Fitting a nanobody to a loop-rich site on a cyclase family protein

A surface made largely of loops and a stretch of strand poses an awkward chemical problem. Its exposed backbone groups and serines are already well served by water, and its nonpolar side chains lie scattered among polar and charged ones. A binder has to cover the nonpolar patches while replacing the hydrogen bonds of the water it displaces. The target here, a cyclase family protein from Actinomycetota, presented such a site to a nanobody. All structures and changes in binding described below were predicted, and none was measured.

The target sequence: MTLIDLSMTLSASTPVYPGDPSVVITVAAQMEADGFLDHSLALGTHNGTHIDAAGHMVPGGKMLDDYPLDQFVGRGVLVDARDGVDADQLRKQEISRGDMVLIWTGISDSLYSENYYERDPQVSQDAAEYLVSKGVNLVAVDAGSIDASPFPIHKTLLSGGVLLAENLVGLSQLQNATFEVWALPLNLQVEAAPARVVARILP

The starting nanobody: QVQLVESGGGLVQAGGSLRLSCAASGFTSNNYNMYWYRQAPGKEREWVAAINPDSSLAEYADSVKGRFTISRDNAKNTVYLQMNSLKPEDTAVYYCYVNNGERYWGQGTQVTVSA

In silico complex, binder last:
Amino acid sequence: MTLIDLSMTLSASTPVYPGDPSVVITVAAQMEADGFLDHSLALGTHNGTHIDAAGHMVPGGKMLDDYPLDQFVGRGVLVDARDGVDADQLRKQEISRGDMVLIWTGISDSLYSENYYERDPQVSQDAAEYLVSKGVNLVAVDAGSIDASPFPIHKTLLSGGVLLAENLVGLSQLQNATFEVWALPLNLQVEAAPARVVARILP
Amino acid sequence: QVQLVESGGGLVQAGGSLRLSCAASGFTSNNYNMYWYRQAPGKEREWVAAINPDSSLAEYADSVKGRFTISRDNAKNTVYLQMNSLKPEDTAVYYCYVNNGERYWGQGTQVTVSA
């Protein structure tokens, strides 16, 4: 079984969307003094690799714990979107109900740049509508955000019942692979949570 | 008002050392990570180092690991960057940074490393 980790490390160095809380880790117990190691963690729900629920952008929308567990897992589809993506490009791929669609932009190659969150994946409105019409479980992107204010792509996907994962890394490793995606967030009753997102390579 | 003031930059020969300081005011730094970034001519500003509130964890960009050390003195509300084994590619304006709910940058201090 081969697993590819598509997740950022959560630490002080994790890039943070402007205005969001930083990841703060502090010592709560030390091995020498206490006989065990323990840390306190403070973070925002959108730090690092994370999953957005409808409640993030849709008034009264579902929180993460309102989604069925099997919506966080599915057949993976890698879409090369380094020059953007529209519905015509997506139609060239076999995309089916329940798929986990990974939009590979290459933006993660510069995740420590000040401009990381300013880079636009260039996902068109018709691409988002197409993905909703196909009934995919989740759309993921290797960028800080799938779009910019006023976030029409977020709103289209989330109001259409599609989960959104952001801040993925390492998507280029999935070229020419058959894989499934496991995107399991912390089980929180809020609009988003950090997740360990992995691809399981299939024979 | 939050202010970050960097000092300690200058001209140094390759292989040399320099120590940068960042004096913070207008907030209590004890609860926040503190950061160093740098911007080389014609390039985007990039992360260099981070330190957590109690100094128990420090992180570095790959390009500076083993050569740079970040530290802080919370009583003085000050952050430091000790830069050793400097290379010409370390030439940049170095910025102190904090996110305390709002993003604040210092004015920067120039570091120039000659061959």
């Amino acid at each position: 079984m081969t697993l590819i980790d598509l997740s950022m490390t959560l630490s002080a160095s994790t890039p943070v969307y402007p205005g969001d809380p930083s990841v703060v880790i502090t010592v709560a117990a030390q091995m020498e003094a206490d006989g065990f190691l323990d840390h306190s963690l403070a973070l925002g729900t959108h730090n690092g690799t994370h999953i957005d629920a409808a409640g993030h952008m849709v008034p009264g929308g579902k929180m993460l714990d309102d989604y069925p567990l099997d919506q966080f897992v599915g057949r993976g589809v890698l879409v090369d979107a380094r020059d953007g993506v529209d519905a015509d490009q997506l139609r060239k791929q076999e995309i089916s109900r329940g798929d986990m669609v990974l939009i590979w932009t290459g933006i993660s190659d510069s995740l420590y740049s000040e401009n990381y969150y300013e880079r636009d994946p260039q996902v068109s409105q018709d691409a988002a509508e197409y993905l909703v019409s196909k009934g995919v479980n989740l759309v993921a992107v290797d960028a800080g955000s799938i779009d910019a204010s006023p976030f029409p792509i977020h709103k289209t996907l989330l109001s259409g019942g599609v989960l959104l994962a952001e801040n993925l890394v390492g998507l280029s490793q999935l070229q020419n692979a058959t894989f499934e995606v496991w995107a399991l967030p912390l089980n929180l009753q809020v609009e988003a949570a950090p997740a360990r997102v992995v691809a399981r390579i299939l024979p | 008002q939050v202010q970050l003031v960097e000092s300690g930059g200058g001209l140094v020969q390759a292989g040399g050392s320099l120590r940068l300081s960042c004096a913070a005011s207008g907030f209590t730094s004890n609860n926040y990570n503190m950061y160093w970034y740098r911007q080389a001519p014609g390039k985007e500003r990039e992360w260099v180092a981070a330190i957590n509130p109690d100094s128990s964890l420090a992180e570095y960009a790959d390009s500076v690991k083993g050569r740079f050390t970040i530290s802080r003195d919370n009583a003085k509300n000050t952050v430091y960057l000790q830069m050793n084994s400097l290379k010409p590619e370390d030439t940049a304006v170095y910025y102190c940074y904090v996110n305390n709910g709002e993003r604040y940058w210092g004015q920067g201090t120039q570091v120039t490393v000659s061959a």

Numbering is sequential along each chain and follows no antibody scheme. In the starting model, Asn33 and Tyr35 of the binder's CDR1 lay against target Ala12. CDR2 followed the target strand from Val24 to Val27, with binder Glu59 hydrogen bonding to target Ser11 and Ser13. CDR3 met the target loop from Pro18 to Ser22, while framework residues Glu44, Arg45, Trp47 and Trp105 engaged the target between Tyr112 and Arg119. Each variant was built on and compared with the best design so far, called the reference.

The first variant combined Asn33 to Val in CDR1 with Asn52 to Phe in CDR2, and was predicted to impair binding severely. These asparagines had hydrogen bonded to the backbone of target Val23 and Ile25, respectively, which neither new side chain can do. The variant could not be placed reliably on the target, so blaming the lost bonds was only an inference.

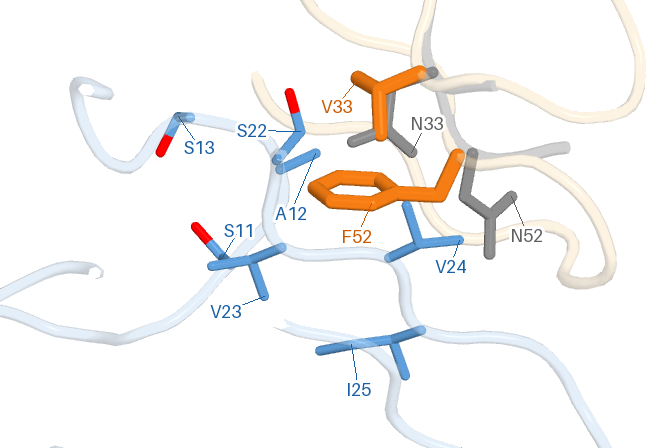
Asn33 to Val and Asn52 to Phe, laid onto the reference pose near target Ala12, Val23 and Ile25, with old side chains gray, new ones orange and target residues blue. Throughout, dashed lines are the polar contacts of just the one model drawn; some don't hold up in repeat predictions, and the text doesn't count them.

With Asn30 to Asp in CDR1 and Asn52 to Pro, computed binding went up, and both mutations entered the reference. Position 30 had no stable contact before or after. Pro52 only grazed target Ile25, giving up the asparagine's hydrogen bond. The framework also lost the salt bridge from Glu44 to target Arg119, along with the backbone hydrogen bonds from Arg45 and Trp47 to target Glu114 and Tyr112. The contacts therefore did not explain the gain. Proline may have stiffened CDR2 in a useful shape, but neither mutation was tested alone.

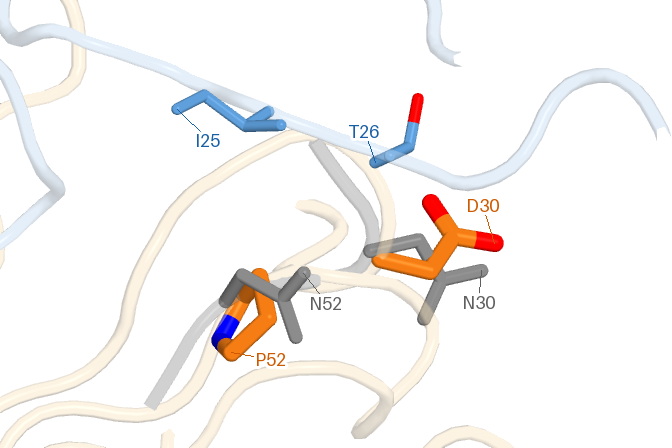
Asn52 to Pro and Asn30 to Asp, shown with target Ile25 and Thr26.

Tyr35 to Ile, in CDR1, was predicted to destabilize the complex greatly. The tyrosine had rested against target Ala12 and hydrogen bonded to its backbone, whereas the variant had no credible bound arrangement. Isoleucine is shorter, lacks the hydroxyl and branches next to the main chain, and this result alone could not say which difference mattered.

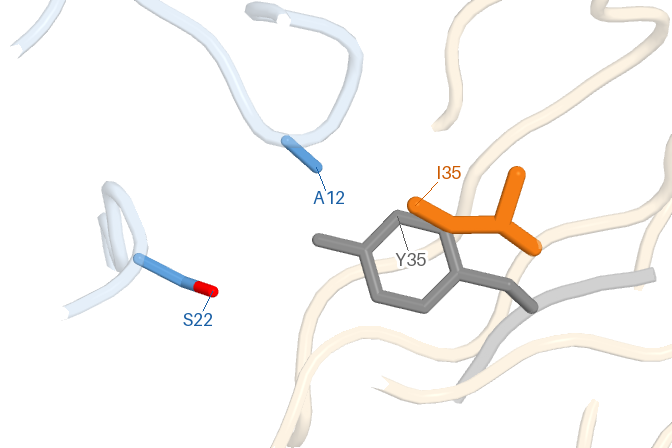
Tyr35 to Ile beside target Ala12 and Ser22.

Tyr35 to Leu was predicted to improve binding, and it was carried forward. Leucine made only glancing contact with target Ala12, and binder Glu59 lost its hydrogen bond to that residue's backbone. However, the Glu44 salt bridge and the backbone bonds of Arg45 and Trp47 returned in the framework. The tyrosine hydroxyl was thus dispensable, and leucine may have let the framework settle better in this background. The contrast with its isomer isoleucine suggested that shape mattered more than hydrophobicity alone.

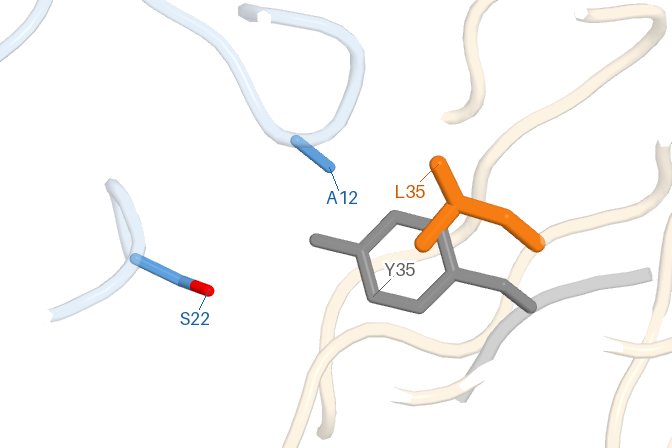
Tyr35 to Leu beside target Ala12 and Ser22.

Pairing Leu57 to Ile with Glu59 to Ala, both in CDR2, sent computed binding sharply down. Leu57 had lain against target Ile25, and Glu59 by now simply leaned on target Ser11. Moving a branch point and cutting back a long side chain could each have loosened this packing, but no dependable structure emerged to tell them apart.

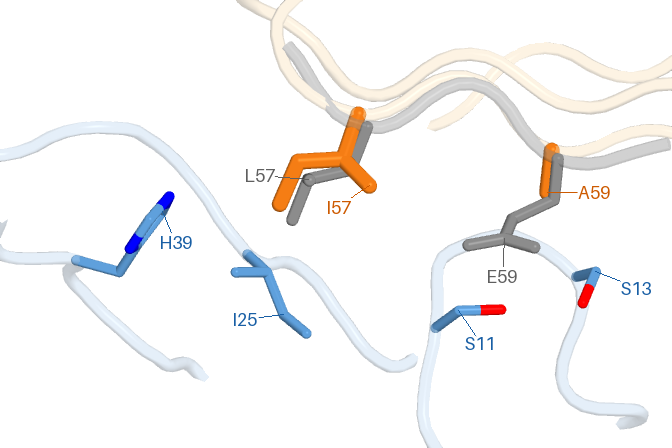
Glu59 to Ala and Leu57 to Ile, with target Ser11, Ser13, Ile25 and His39.

Pro52 to Asp together with Leu57 to Ser was predicted to diminish binding greatly. In the reference, the proline brushed target Ala12 and Ile25, and the leucine covered Ile25. The variant's position on the target was unresolved. A charge and a small hydroxyl group would plausibly make poor partners for those nonpolar side chains, and any stiffening from proline would also have gone.

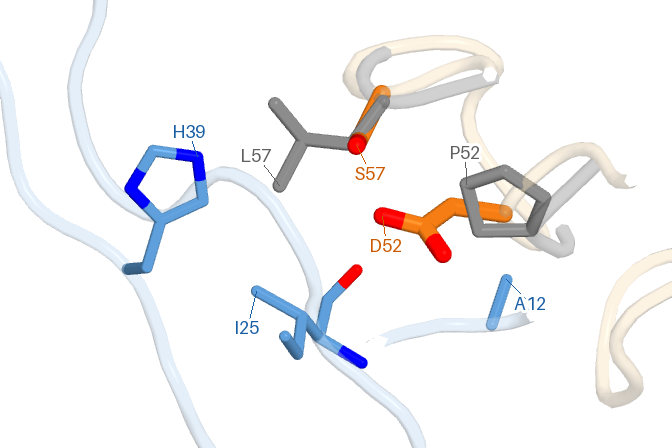
Pro52 to Asp and Leu57 to Ser near target Ala12, Ile25 and His39.

In CDR1, Asn33 to Ile with Leu35 to Trp was predicted to destabilize the complex severely. Isoleucine could not supply the hydrogen bond from Asn33 to the backbone of target Val23. Tryptophan put a large, rigid ring where leucine had just reached target Ala12. A lost bond and crowding were both reasonable suspects, though there was no trustworthy model in which to check either.

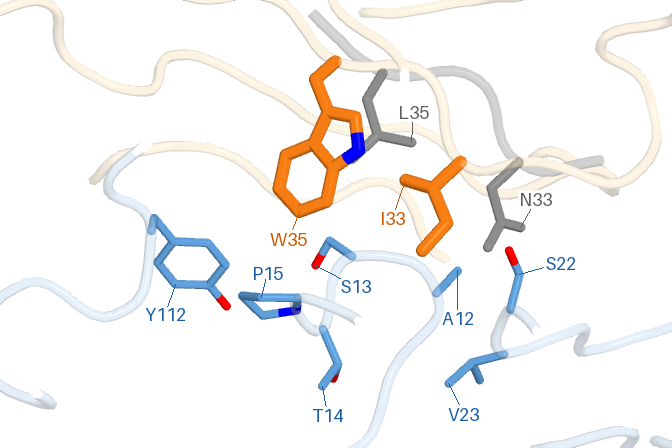
Asn33 to Ile and Leu35 to Trp, with target residues including Ala12, Ser13, Val23 and Tyr112.

Leu35 to Gly and Leu57 to Tyr, made together, brought computed binding down. Gly35 had no lasting contact with the target. Tyr57 exchanged leucine's packing against target Ile25 for packing against Ala12 and a hydrogen bond to its backbone, and binder Glu59 gained bonds to the backbone of target Ala12 and Ser13. In CDR3, Asn99 lost its side-chain bonds to target Asp20 and Ser22, reaching Ser22 through its own backbone instead, and Arg103 left target Pro18. The new bonds around CDR2 apparently did not repay these losses.

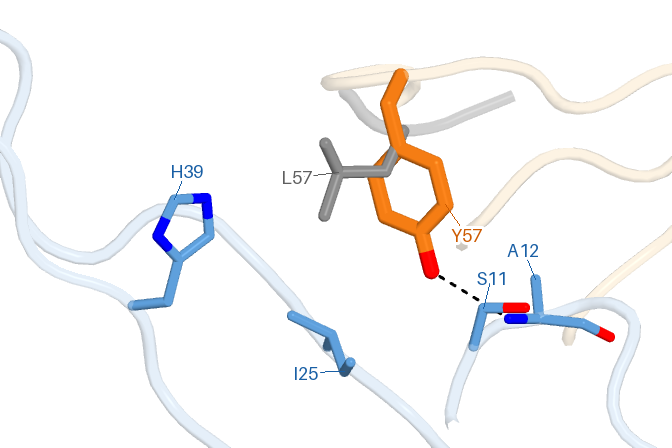
Leu57 to Tyr among target Ser11, Ala12, Ile25 and His39.

The single CDR2 mutation Asp54 to Met was predicted to impair binding greatly. Aspartate had sat against target Thr26 and hydrogen bonded to the backbone of Val27, and with methionine no convincing complex was found. A short carboxylate is a good acceptor for an exposed backbone amide, while a long, flexible thioether is a poor one, which probably accounted for the loss.

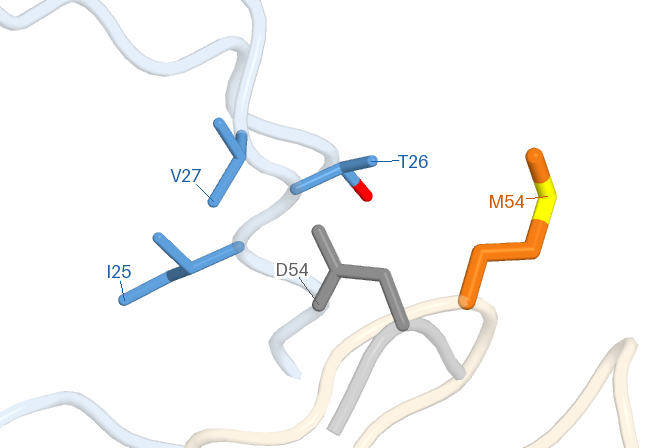
Asp54 to Met alongside target Ile25, Thr26 and Val27.

Ser56 to Met in CDR2, combined with Asn100 to Tyr in CDR3, was predicted to boost binding, and this variant became the reference. Serine had only skimmed the target strand from Ile25 to Val27, whereas methionine settled onto Val27, a natural nonpolar partner. Position 100 made no consistent contact as either residue, but nearby binder Arg103 gained a salt bridge to target Glu118. The methionine offered the more direct explanation, although an indirect contribution from tyrosine could not be separated from it.

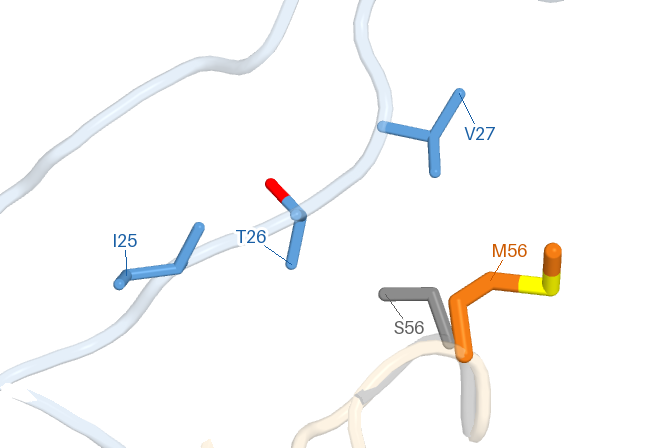
Ser56 to Met alongside target Ile25, Thr26 and Val27.

With Leu35 to Met, computed binding went down. Methionine touched target Ala12 as lightly as leucine had, and binder Glu59 added packing against target Ser13, so the contacts gave no reason for the decline. The more flexible side chain may simply have fitted the space less well.

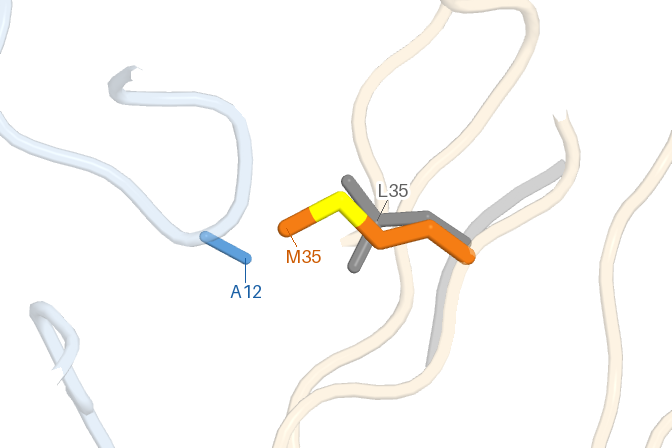
Leu35 to Met next to target Ala12.

A variant carrying Asn33 to Val and Glu59 to Thr was predicted to diminish binding drastically. No reliable binding mode remained. Valine again removed the amide that bonded to the backbone of target Val23, and threonine may have been too short to lie against target Ser11 as glutamate had. Valine at 33 had now fared badly with different partner mutations, which cast suspicion on it without isolating its effect.

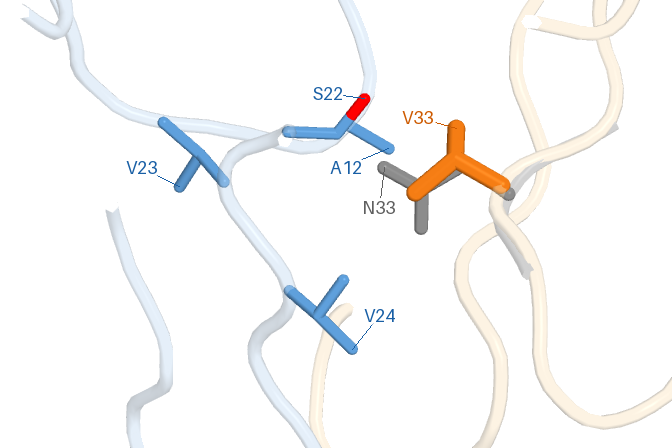
Asn33 to Val, laid onto the reference pose near target Ala12, Ser22, Val23 and Val24.

The reversion Leu35 to Tyr, made with Arg103 to His in CDR3, was predicted to destabilize the complex. Tyrosine recovered its packing and hydrogen bond at target Ala12, and binder Glu59 gained bonds to target Ser11, Ala12 and Ser13. Histidine kept arginine's contact with target Pro18 but, being shorter and mostly neutral, lacked the salt bridge to Glu118. The framework again lost its salt bridge to target Arg119 and its backbone bonds to Glu114 and Tyr112, just as when the binder had previously carried Tyr35 with Pro52. Either set of losses could have outweighed the gains.

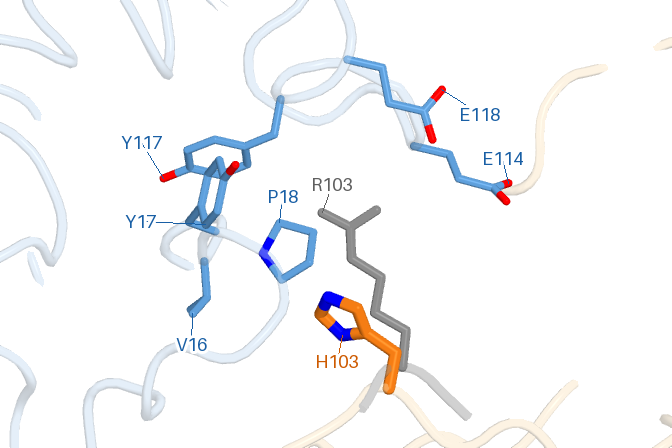
Arg103 to His, with target residues including Pro18, Glu114, Tyr117 and Glu118.

Asn33 to Arg in CDR1 and Gly101 to Lys in CDR3 were together predicted to impair binding severely. Both put long, charged side chains where small residues had approached the target, Asn33 at target Ala12 and Val23, and Gly101 faintly at target Gly19. There may have been too little room, but the binder's placement was too uncertain to show it.

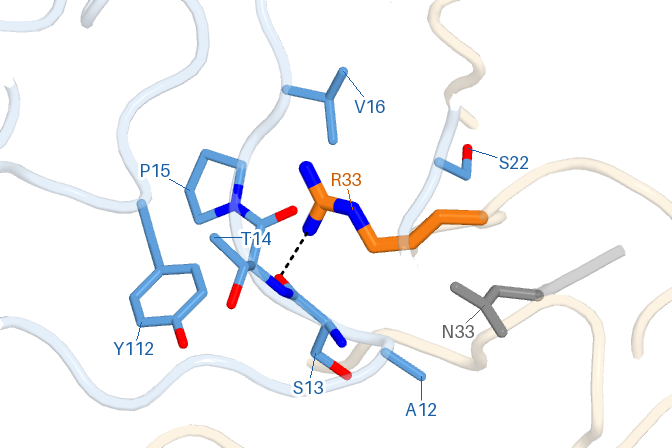
Asn33 to Arg, with target residues including Ala12, Pro15, Val16 and Ser22.

Under Glu59 to Tyr and Asn99 to Gln, computed binding went steeply down. In CDR3, Asn99 had hydrogen bonded to target Ser22 and the backbone of Asp20. Glutamine keeps the amide, but its extra methylene could have moved it out of register, and a ring at 59 might have fitted badly against target Ser11. Without a well-defined complex, the cause stayed open.

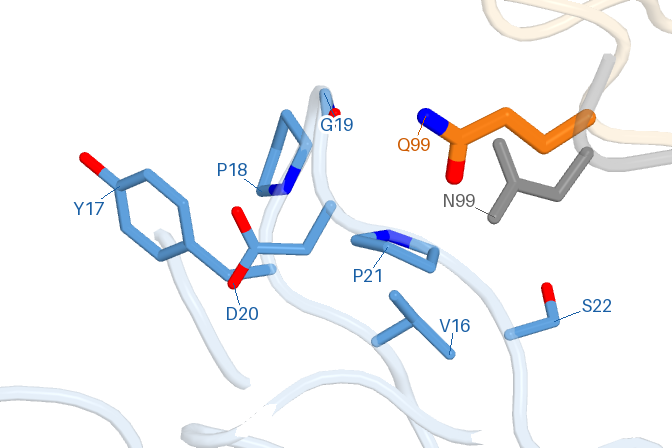
Asn99 to Gln, laid onto the reference pose beside target Val16 through Ser22.

Leu35 to Ala with Leu57 to Tyr was predicted to destabilize the complex greatly. The leucines that had met target Ala12 and Ile25 were both replaced, and no dependable arrangement was found. The similar glycine and tyrosine pair had cost less, but on an earlier reference, so this was no clean comparison of alanine with glycine.

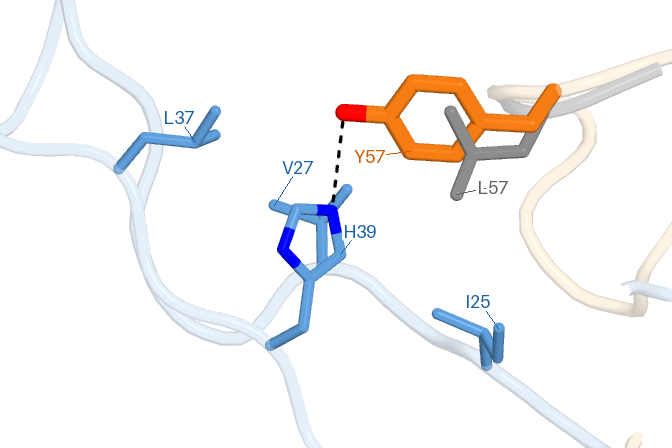
Leu57 to Tyr near target Ile25, Val27, Leu37 and His39.

Pro52 to Asn and Tyr100 to Asn, both returns to starting residues, were predicted to diminish binding greatly. Asn52 regained its hydrogen bond to the backbone of target Ile25, and binder Glu59 bonded to target Ser11 and Ser13. Position 100 still had no steady partner, yet its CDR3 neighbors suffered: Asn99 lost its bond to the backbone of target Asp20, and Arg103 its salt bridge to target Glu118. This implied that Pro52, Tyr100 or both mattered despite scant direct contact, perhaps by shaping their loops.

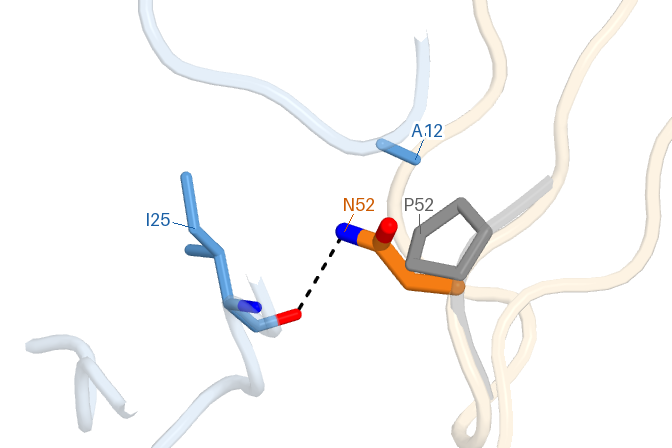
Pro52 to Asn beside target Ala12 and Ile25.

The best design overall thus carried Asn30 to Asp, Tyr35 to Leu, Asn52 to Pro, Ser56 to Met and Asn100 to Tyr. Its computed binding was far better than that of the start, though its interface was predicted with only moderate confidence.

Its sequence: QVQLVESGGGLVQAGGSLRLSCAASGFTSDNYNMLWYRQAPGKEREWVAAIPPDSMLAEYADSVKGRFTISRDNAKNTVYLQMNSLKPEDTAVYYCYVNYGERYWGQGTQVTVSA

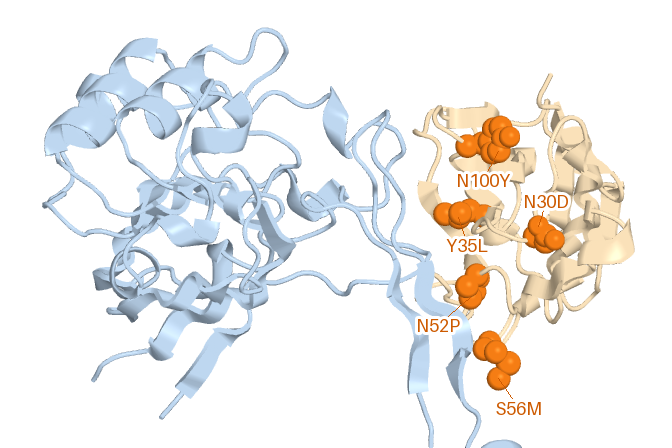
The whole final complex, with the target pale blue, the binder pale orange and the side chains that differ from the start as orange spheres.

For this target, the predictions favored short polar side chains facing exposed backbone: binder Asp54 at target Val27, Asn33 at target Val23, and Asn99 at target Asp20. Only Asp54 was tested alone, so its case was the firmest. They favored nonpolar cover along the strand, with binder Pro53, Met56 and Leu57 over target Val24 to Val27. Leucine was the best residue tried at binder position 35, and Pro52 and Tyr100 were best kept as a pair. Against the target stretch from Tyr112 to Arg119, the favored design used the binder's Trp47 and Trp105 for packing and its Glu44, Arg45 and Arg103 for complementary charge.

The predictions argued against isoleucine or methionine at binder position 35 and methionine at 54. On the weaker evidence of paired mutations, they also argued against nonpolar or long charged residues at 33, and against replacing Leu57 or Glu59. Extra hydrogen bonds around target Ser11 to Ser13 were a poor guide, since they repeatedly appeared in variants with weaker computed binding. The predictions instead favored a binder that kept CDR2, CDR3 and the framework seated on the target at the same time.